Researcher: The target is a polyketide cyclase from Bacteroidota, possibly a single domain of it. Its sequence is: MASTITKTINIQASPERVWEFLNNLANWPQWAIHNVFSATPGENGYWNMEGPRGTQHVKMLSNQEFGILDQEFNDPVEGNWLVPCRVVAGSEGAHFMMTFTKPTAMPDEPFYKAVELIEQEMGKLKELLEKS

The binder is a nanobody, numbered sequentially along its chain, which starts as: EVQVVESGGGLVQPGGSLRLSCAASGFSSGSYILAIGWYRQAPGNQHERVAIINRHGLTEYPDSVKGRFTISRDNAKNTGYLQMNSLKSEDTAVYYCATAILEEDLVSKKYWGQGTQVTVSS

The predicted pose of the binder on its target:
């Protein structure tokens, strides 16, 4: 089984609009419905992301010039994680990409189930941004 | 200004039921509630989230209350409800409602009520 998975979706909207929408974590509950029930600013650039297992602390490490939307995940027990994300121009619209790495200790089934839910969320994002 | 008000607490015998309400008001018409959560704190303990519901109706509960507590929301009334059944003495606590609200200017804020006491006692 692959230890790293990248999921990609094409969104028929400008790369600038897609990047700006995603760069504001306050927008994430609108589309990331399984993982982000609410998002509010916290301390030191981290946001409090309320989800199914409680609160996660997430900082957006981003750069618009290169389409970077990396999420730095700060967990008191597991330390810091990075979920690399990119928005790049397609031949039409924009491609949004998210890369997930399975921790060695994590079983395959829960990981691939989590990725499946995120893929559904990316579909919601597409619907939201293509609806003017 | 935004207000969050809990109601419905009280004294109940073990095995009984209570329904808590959480009404949010004072935010602009272009704002909406992203999520409603219920938390409890007993003396000497940390806060525990006992239920949360997002704007699409997805819910989560800890094992300690799963099957006994049910959260719901009425978006037209900006109100959340916590139905608590089969209450045990361990459920005695102050229950707090928290609402996460997305404002028209895309600013997200969490607002807390003042709490309502639930006491389960013979």
């Amino acid at each position: 089984m692959a230890s790293t998975i990248t999921k990609t979706i094409n969104i028929q909207a400008s790369p600038e609009r897609v990047w700006e929408f995603l760069n504001n974590l306050a927008n994430w509950p609108q589309w990331a419905i399984h993982n982000v029930f609410s998002a509010t600013p916290g301390e030191n650039g981290y946001w409090n992301m309320e989800g199914p297992r409680g609160t996660q602390h997430v900082k957006m490490l981003s750069n618009q010039e290169f389409g970077i939307l990396d999420q730095e995940f700060n967990d008191p027990v597991e330390g810091n994680w990075l979920v690399p994300c990119r928005v790049v121009a397609g031949s039409e619209g924009a491609h949004f990409m998210m890369t997930f790495t399975k921790p060695t200790a994590m079983p395959d089934e829960p990981f691939y189930k989590a990725v499946e839910l995120i893929e559904q969320e990316m579909g919601k994002l597409k619907e939201l941004l293509e609806k003017s | 200004e935004v207000q969050v008000v809990e109601s419905g607490g009280g004294l109940v015998q073990p095995g009984g039921s209570l329904r808590l309400s959480c009404a949010a008001s004072g935010f602009s018409s272009g704002s909406y509630i992203l999520a409603i959560g219920w938390y409890r704190q007993a003396p000497g303990n940390q806060h525990e989230r006992v239920a949360i519901i997002n704007r699409h109706g997805l819910t989560e509960y800890p094992d300690s209350v799963k099957g006994r507590f049910t959260i719901s929301r009425d978006n037209a009334k900006n109100t959340g409800y916590l139905q608590m059944n089969s209450l045990k003495s361990e459920d005695t606590a102050v229950y707090y409602c928290a609402t996460a609200i997305l404002e028209e200017d895309l600013v997200s804020k969490k607002y807390w009520g003042q709490g309502t006491q639930v006491t389960v006692s013979s």

Where does it sit?

Modeller: Across a patch of helix, strand and loop. Binder A35, I52, N54 and E60 surround target F37, while binder Y39, R49 and K110 make polar contacts with target E50. Every structure and outcome here is computed, and none rests on a binding measurement.

Researcher: The first candidate is R55L, in CDR2, where the arginine has no steady contact with the target. Is it harmful or helpful?

Modeller: Helpful, by prediction, so it becomes the parent sequence, the one that new candidates build on and are compared with. The leucine just grazes target P29, and binder L34 loses its packing on target S38. These contacts do little to explain the gain.

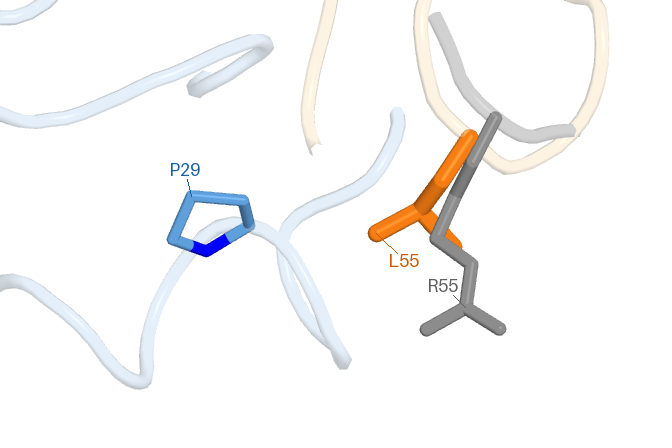
R55L beside target P29, with the old side chain gray, the new one orange and target residues blue. Only one of the repeated predictions is pictured each time, with dashes for its possible hydrogen bonds; the text goes by what most predictions agree on, which may be fewer bonds.

Researcher: Binder A100, in CDR3, brushes target S38. How would you characterise the impact of A100Q on the bound state?

Modeller: It is predicted to be greatly destabilised, and the parent sequence stays. No reliable pose emerges, so I can only infer that glutamine is too long for the space.

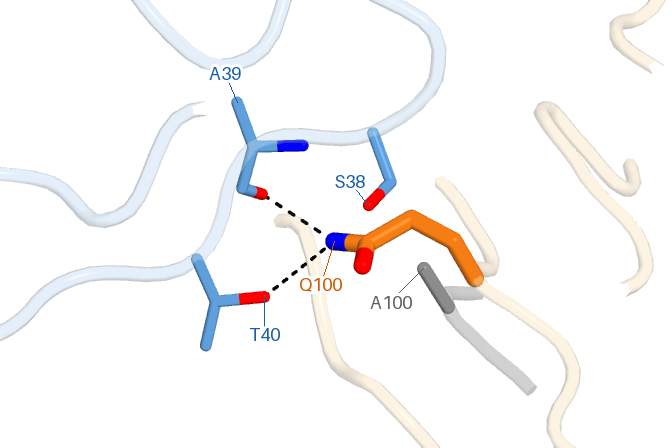
A100Q with target S38, A39 and T40.

Researcher: Take N54W with L102N. In CDR2, N54 hydrogen-bonds to the backbone of target I33 and rests against target F37; in CDR3, L102 skims target A26 and Q30. Claim: this candidate and the parent sequence are predicted to bind about equally. True or false?

Modeller: False; predicted binding is far worse, with no dependable pose, and both edits are dropped. Tryptophan may sacrifice the backbone bond and crowd target F37, though the loss of leucine could also matter.

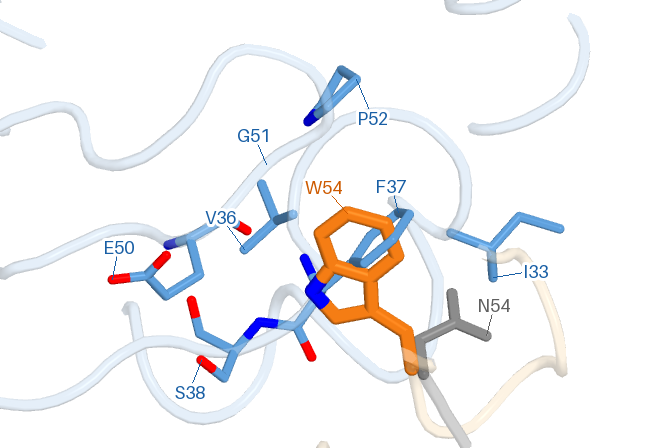
N54W laid onto the parent sequence's pose, near target I33, F37 and E50.

Researcher: Binder A35, in CDR1, lies against target F37, as does binder N54 with its bond to target I33. Does A35R with N54V improve predicted binding?

Modeller: No, it makes predicted binding far worse, and neither edit is kept. The placement is uncertain. Arginine plausibly overfills the space beside the aromatic ring, and valine's side chain cannot hydrogen-bond, but their effects can't be separated.

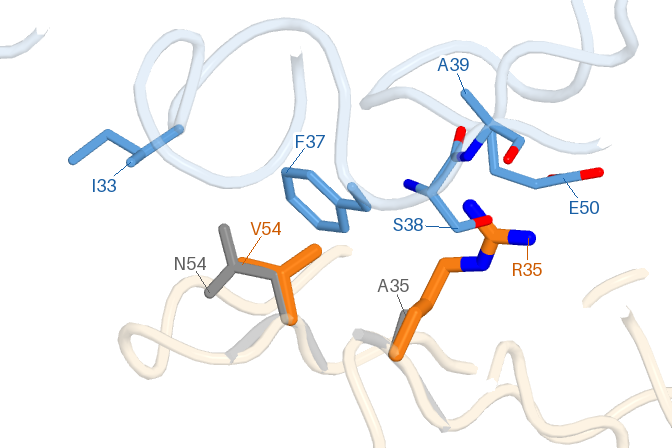
A35R and N54V laid onto the parent sequence's pose, near target I33, F37 and E50.

Researcher: In CDR1, L34 contacts target P29; in CDR2, L58 contacts target I33 and H34. Is the nanobody expected to bind better with L34F and L58G?

Modeller: No, far worse in the prediction, so the parent sequence stands. There is no trustworthy pose to inspect. Phenylalanine may be too bulky, while glycine removes a nonpolar side chain and may loosen the backbone.

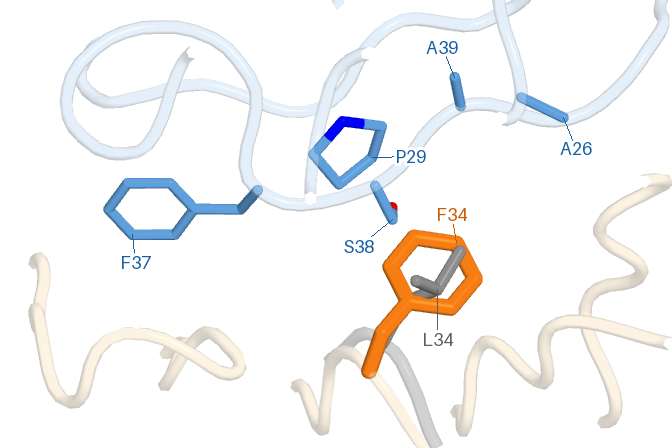
L34F laid onto the parent sequence's pose, near target P29, F37 and S38.

Researcher: Binder E60, in CDR2, leans on target F37 and P52, and binder A100 lightly meets target S38. Is E60I with A100H harmful or helpful?

Modeller: Very harmful, the prediction suggests, and the pair is set aside. The nanobody can't be placed with confidence. Histidine, like glutamine, may be too large for position 100, though the isoleucine could contribute.

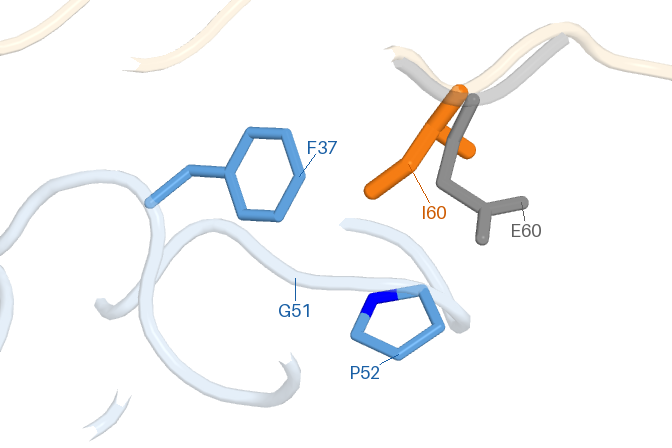
E60I with target F37, G51 and P52.

Researcher: Binder K109, in CDR3, only grazes target T40. What impact does K109R have on the bound state?

Modeller: The modelled bound state is destabilised, so lysine stays. Arginine keeps both the positive charge and the faint contact with target T40, which leaves the decline unexplained.

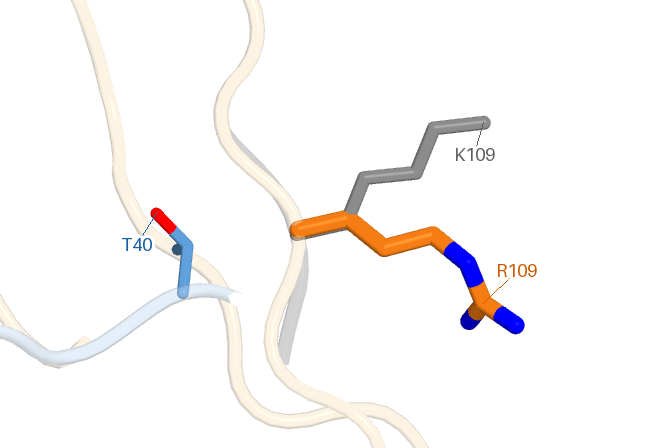
K109R beside target T40.

Researcher: Binder H56, in CDR2, sits against target I33. Claim: the H56F candidate and the parent sequence have about equal predicted binding. True or false?

Modeller: False; the candidate is predicted to bind worse and is dropped. Yet phenylalanine reaches target Q30 and K124 as well as I33. Relative to the parent sequence, binder Y39 also gains a hydrogen bond to target E50, and binder S108 meets target A26. Perhaps a wholly nonpolar ring suits the glutamine and lysine neighbours poorly, despite the extra contact.

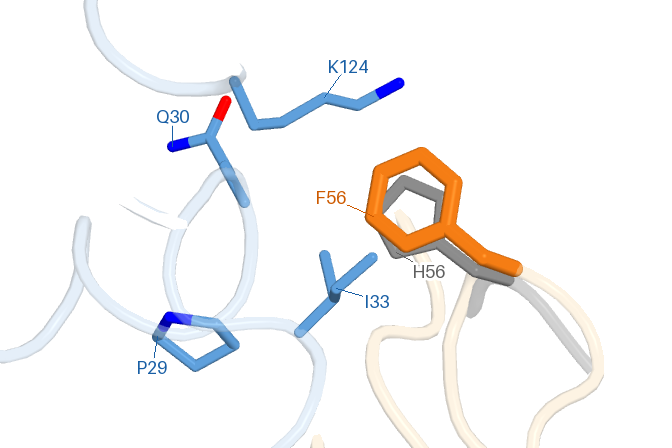
H56F among target P29, Q30, I33 and K124.

Researcher: Binder S108, in CDR3, hydrogen-bonds to the backbone of target A39. Does S108L improve computed binding?

Modeller: No, computed binding is much worse, and serine is retained. With no settled pose, the reason is an inference: leucine lacks the hydroxyl and probably can't fit so close to the target's backbone.

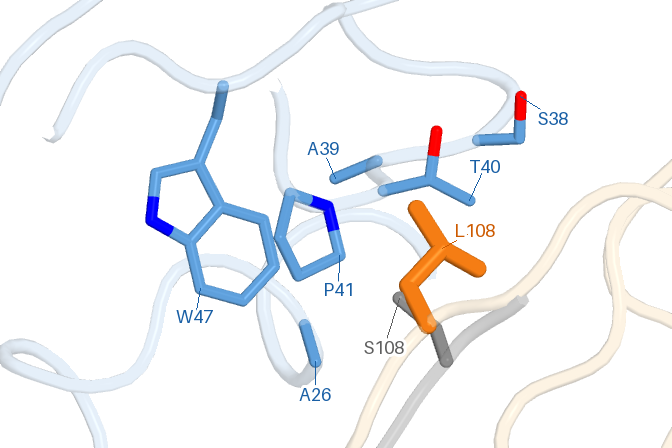
S108L laid onto the parent sequence's pose, near target A26, A39 and T40.

Researcher: Binder Y32, in CDR1, makes marginal contact with target Q30. Is the nanobody predicted to bind better with Y32K?

Modeller: Yes, predicted binding is far better, and Y32K joins R55L in the parent sequence. The lysine hydrogen-bonds to target Q30, while binder L102 and S108 now rest on target A26. A flexible chain tipped with an amine probably reaches the glutamine more easily than a rigid ring does.

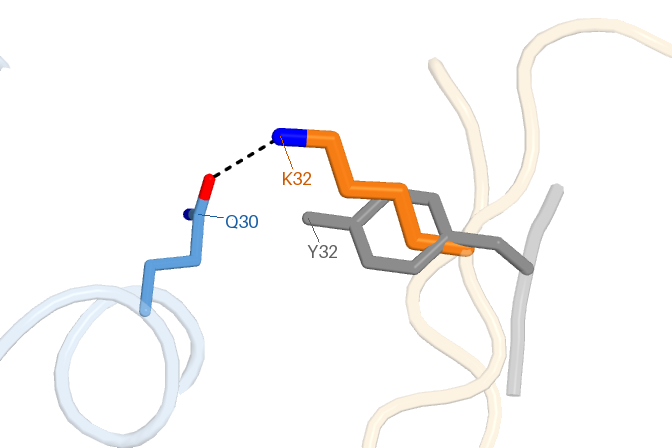
Y32K beside target Q30.

Researcher: Binder I52, in CDR2, presses against target F37 and E50, and binder L102 has that contact with target A26. Is I52V with L102Q harmful or helpful?

Modeller: Strongly harmful, according to the prediction, so neither is carried forward. No credible pose results. Shortening the isoleucine may leave a gap, and glutamine may be too polar for the alanine's methyl group; either could be responsible.

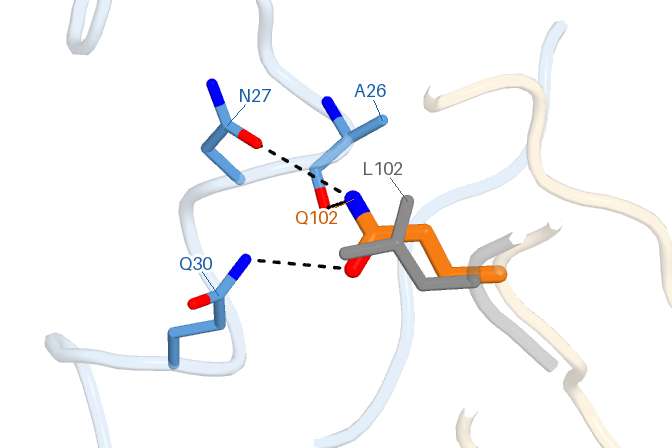
L102Q with target A26, N27 and Q30.

Researcher: Binder L58 lies on target I33 and H34, and binder E60 on target F37 and P52. How would you characterise the impact of L58S with E60W?

Modeller: The bound state is predicted to be heavily destabilised, and the parent sequence is unchanged. Serine scarcely reaches target I33 and loses H34. Tryptophan keeps both of glutamate's contacts and adds a hydrogen bond to the backbone of target P52. Lost leucine packing may outweigh that bond, or the large ring may itself be costly.

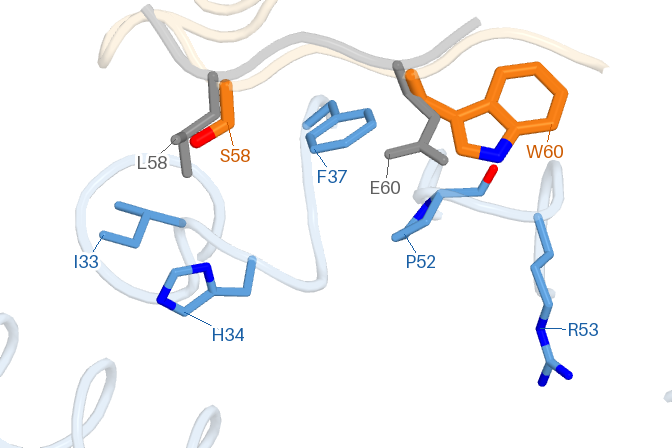
E60W and L58S with target I33, H34, F37, P52 and R53.

Researcher: Now E60A with K109H, replacing the glutamate against target F37 and P52 and the lysine that brushes target T40. Claim: predicted binding about equals that of the parent sequence. True or false?

Modeller: False; the candidate is expected to bind better, and both edits are kept. Alanine holds target P52 but gives up F37, which binder L58 now reaches. Histidine still only brushes target T40. Removing a negative charge near target E50, or making room for the leucine, might help, but neither edit is seen alone.

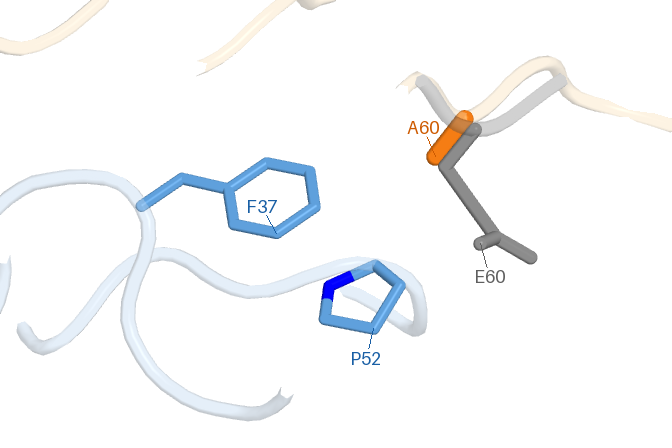
E60A with target F37 and P52.

Researcher: Binder H56 still rests on target I33, and binder A100 hardly meets target S38. Does H56Y with A100T improve predicted binding?

Modeller: Yes, predicted binding improves, and both enter the parent sequence. Tyrosine contacts target Q30, I33 and K124, as phenylalanine does, but also hydrogen-bonds to the Q30 backbone. Threonine nestles against target S38 and hydrogen-bonds to it. Both hydroxyls seem well placed, and compact threonine may fit where glutamine and histidine would not. The credit belongs to the pair.

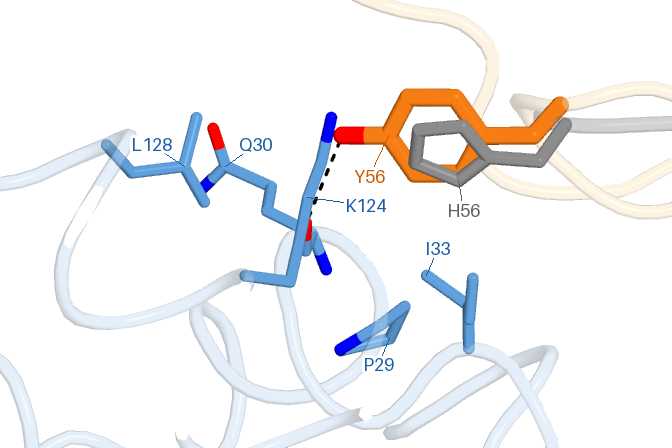
H56Y among target P29, Q30, I33, K124 and L128.

Researcher: Binder L58 now spans target I33 and F37, and binder L102 covers target A26. Is the nanobody expected to bind better with L58V and L102N?

Modeller: No, it is expected to bind far worse, so both leucines stay. Valine retains only target F37, and asparagine merely skims target A26 and Q30. Binder A60 gains contact with target F37, but target Q30 loses its hydrogen bond from binder K32 and its packing with binder L55. Weaker nonpolar contact at either edited position may shift the neighbours too.

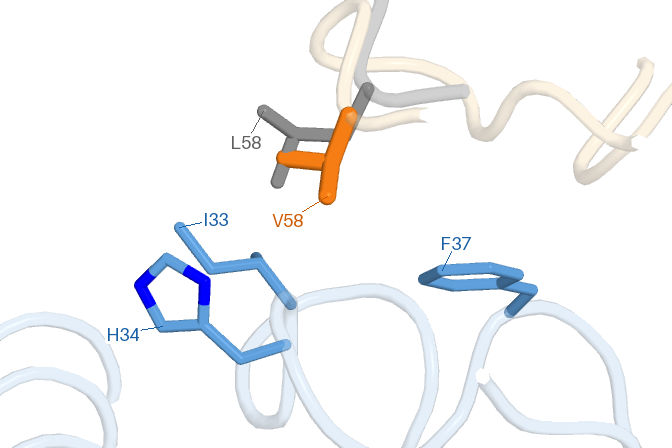
L58V with target I33, H34 and F37.

Researcher: Which candidate ranks best overall?

Modeller: The one carrying Y32K, R55L, H56Y, E60A, A100T and K109H. It is predicted to bind far better than the start, with a confidently modelled interface. Its sequence is: EVQVVESGGGLVQPGGSLRLSCAASGFSSGSKILAIGWYRQAPGNQHERVAIINLYGLTAYPDSVKGRFTISRDNAKNTGYLQMNSLKSEDTAVYYCATTILEEDLVSHKYWGQGTQVTVSS

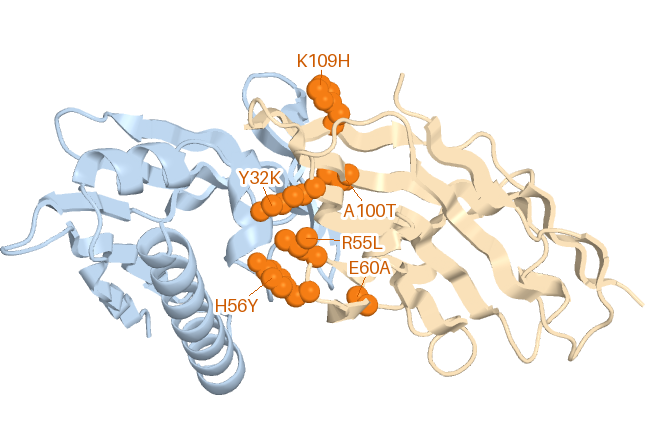
The whole final complex, with the target pale blue, the binder pale orange and the side chains that differ from the start as orange spheres.

Researcher: What does this target want from a binder?

Modeller: The predictions favour snug nonpolar packing around target F37 and I33, from binder A35, I52 and L58, with binder N54 bonding to the target's backbone. Binder L34, L55 and L102 cover the helical patch at target P29, Q30 and A26. Target E50 takes salt bridges from binder R49 and K110 and a hydrogen bond from binder Y39, though no candidate varies those three.

They also favour hydrogen-bonding side chains sized to their sites: on the binder, a long lysine at 32, a small serine at 108, and tyrosine at 56 together with threonine at 100. Alanine at 60 is favoured alongside histidine at 109.

The single edits argue against glutamine at binder position 100, leucine at 108, phenylalanine at 56 and arginine at 109. Less certainly, since the evidence comes from pairs, the predictions disfavour added bulk at 34, 35, 54 and 60, and smaller or more polar replacements at 52, 58 and 102.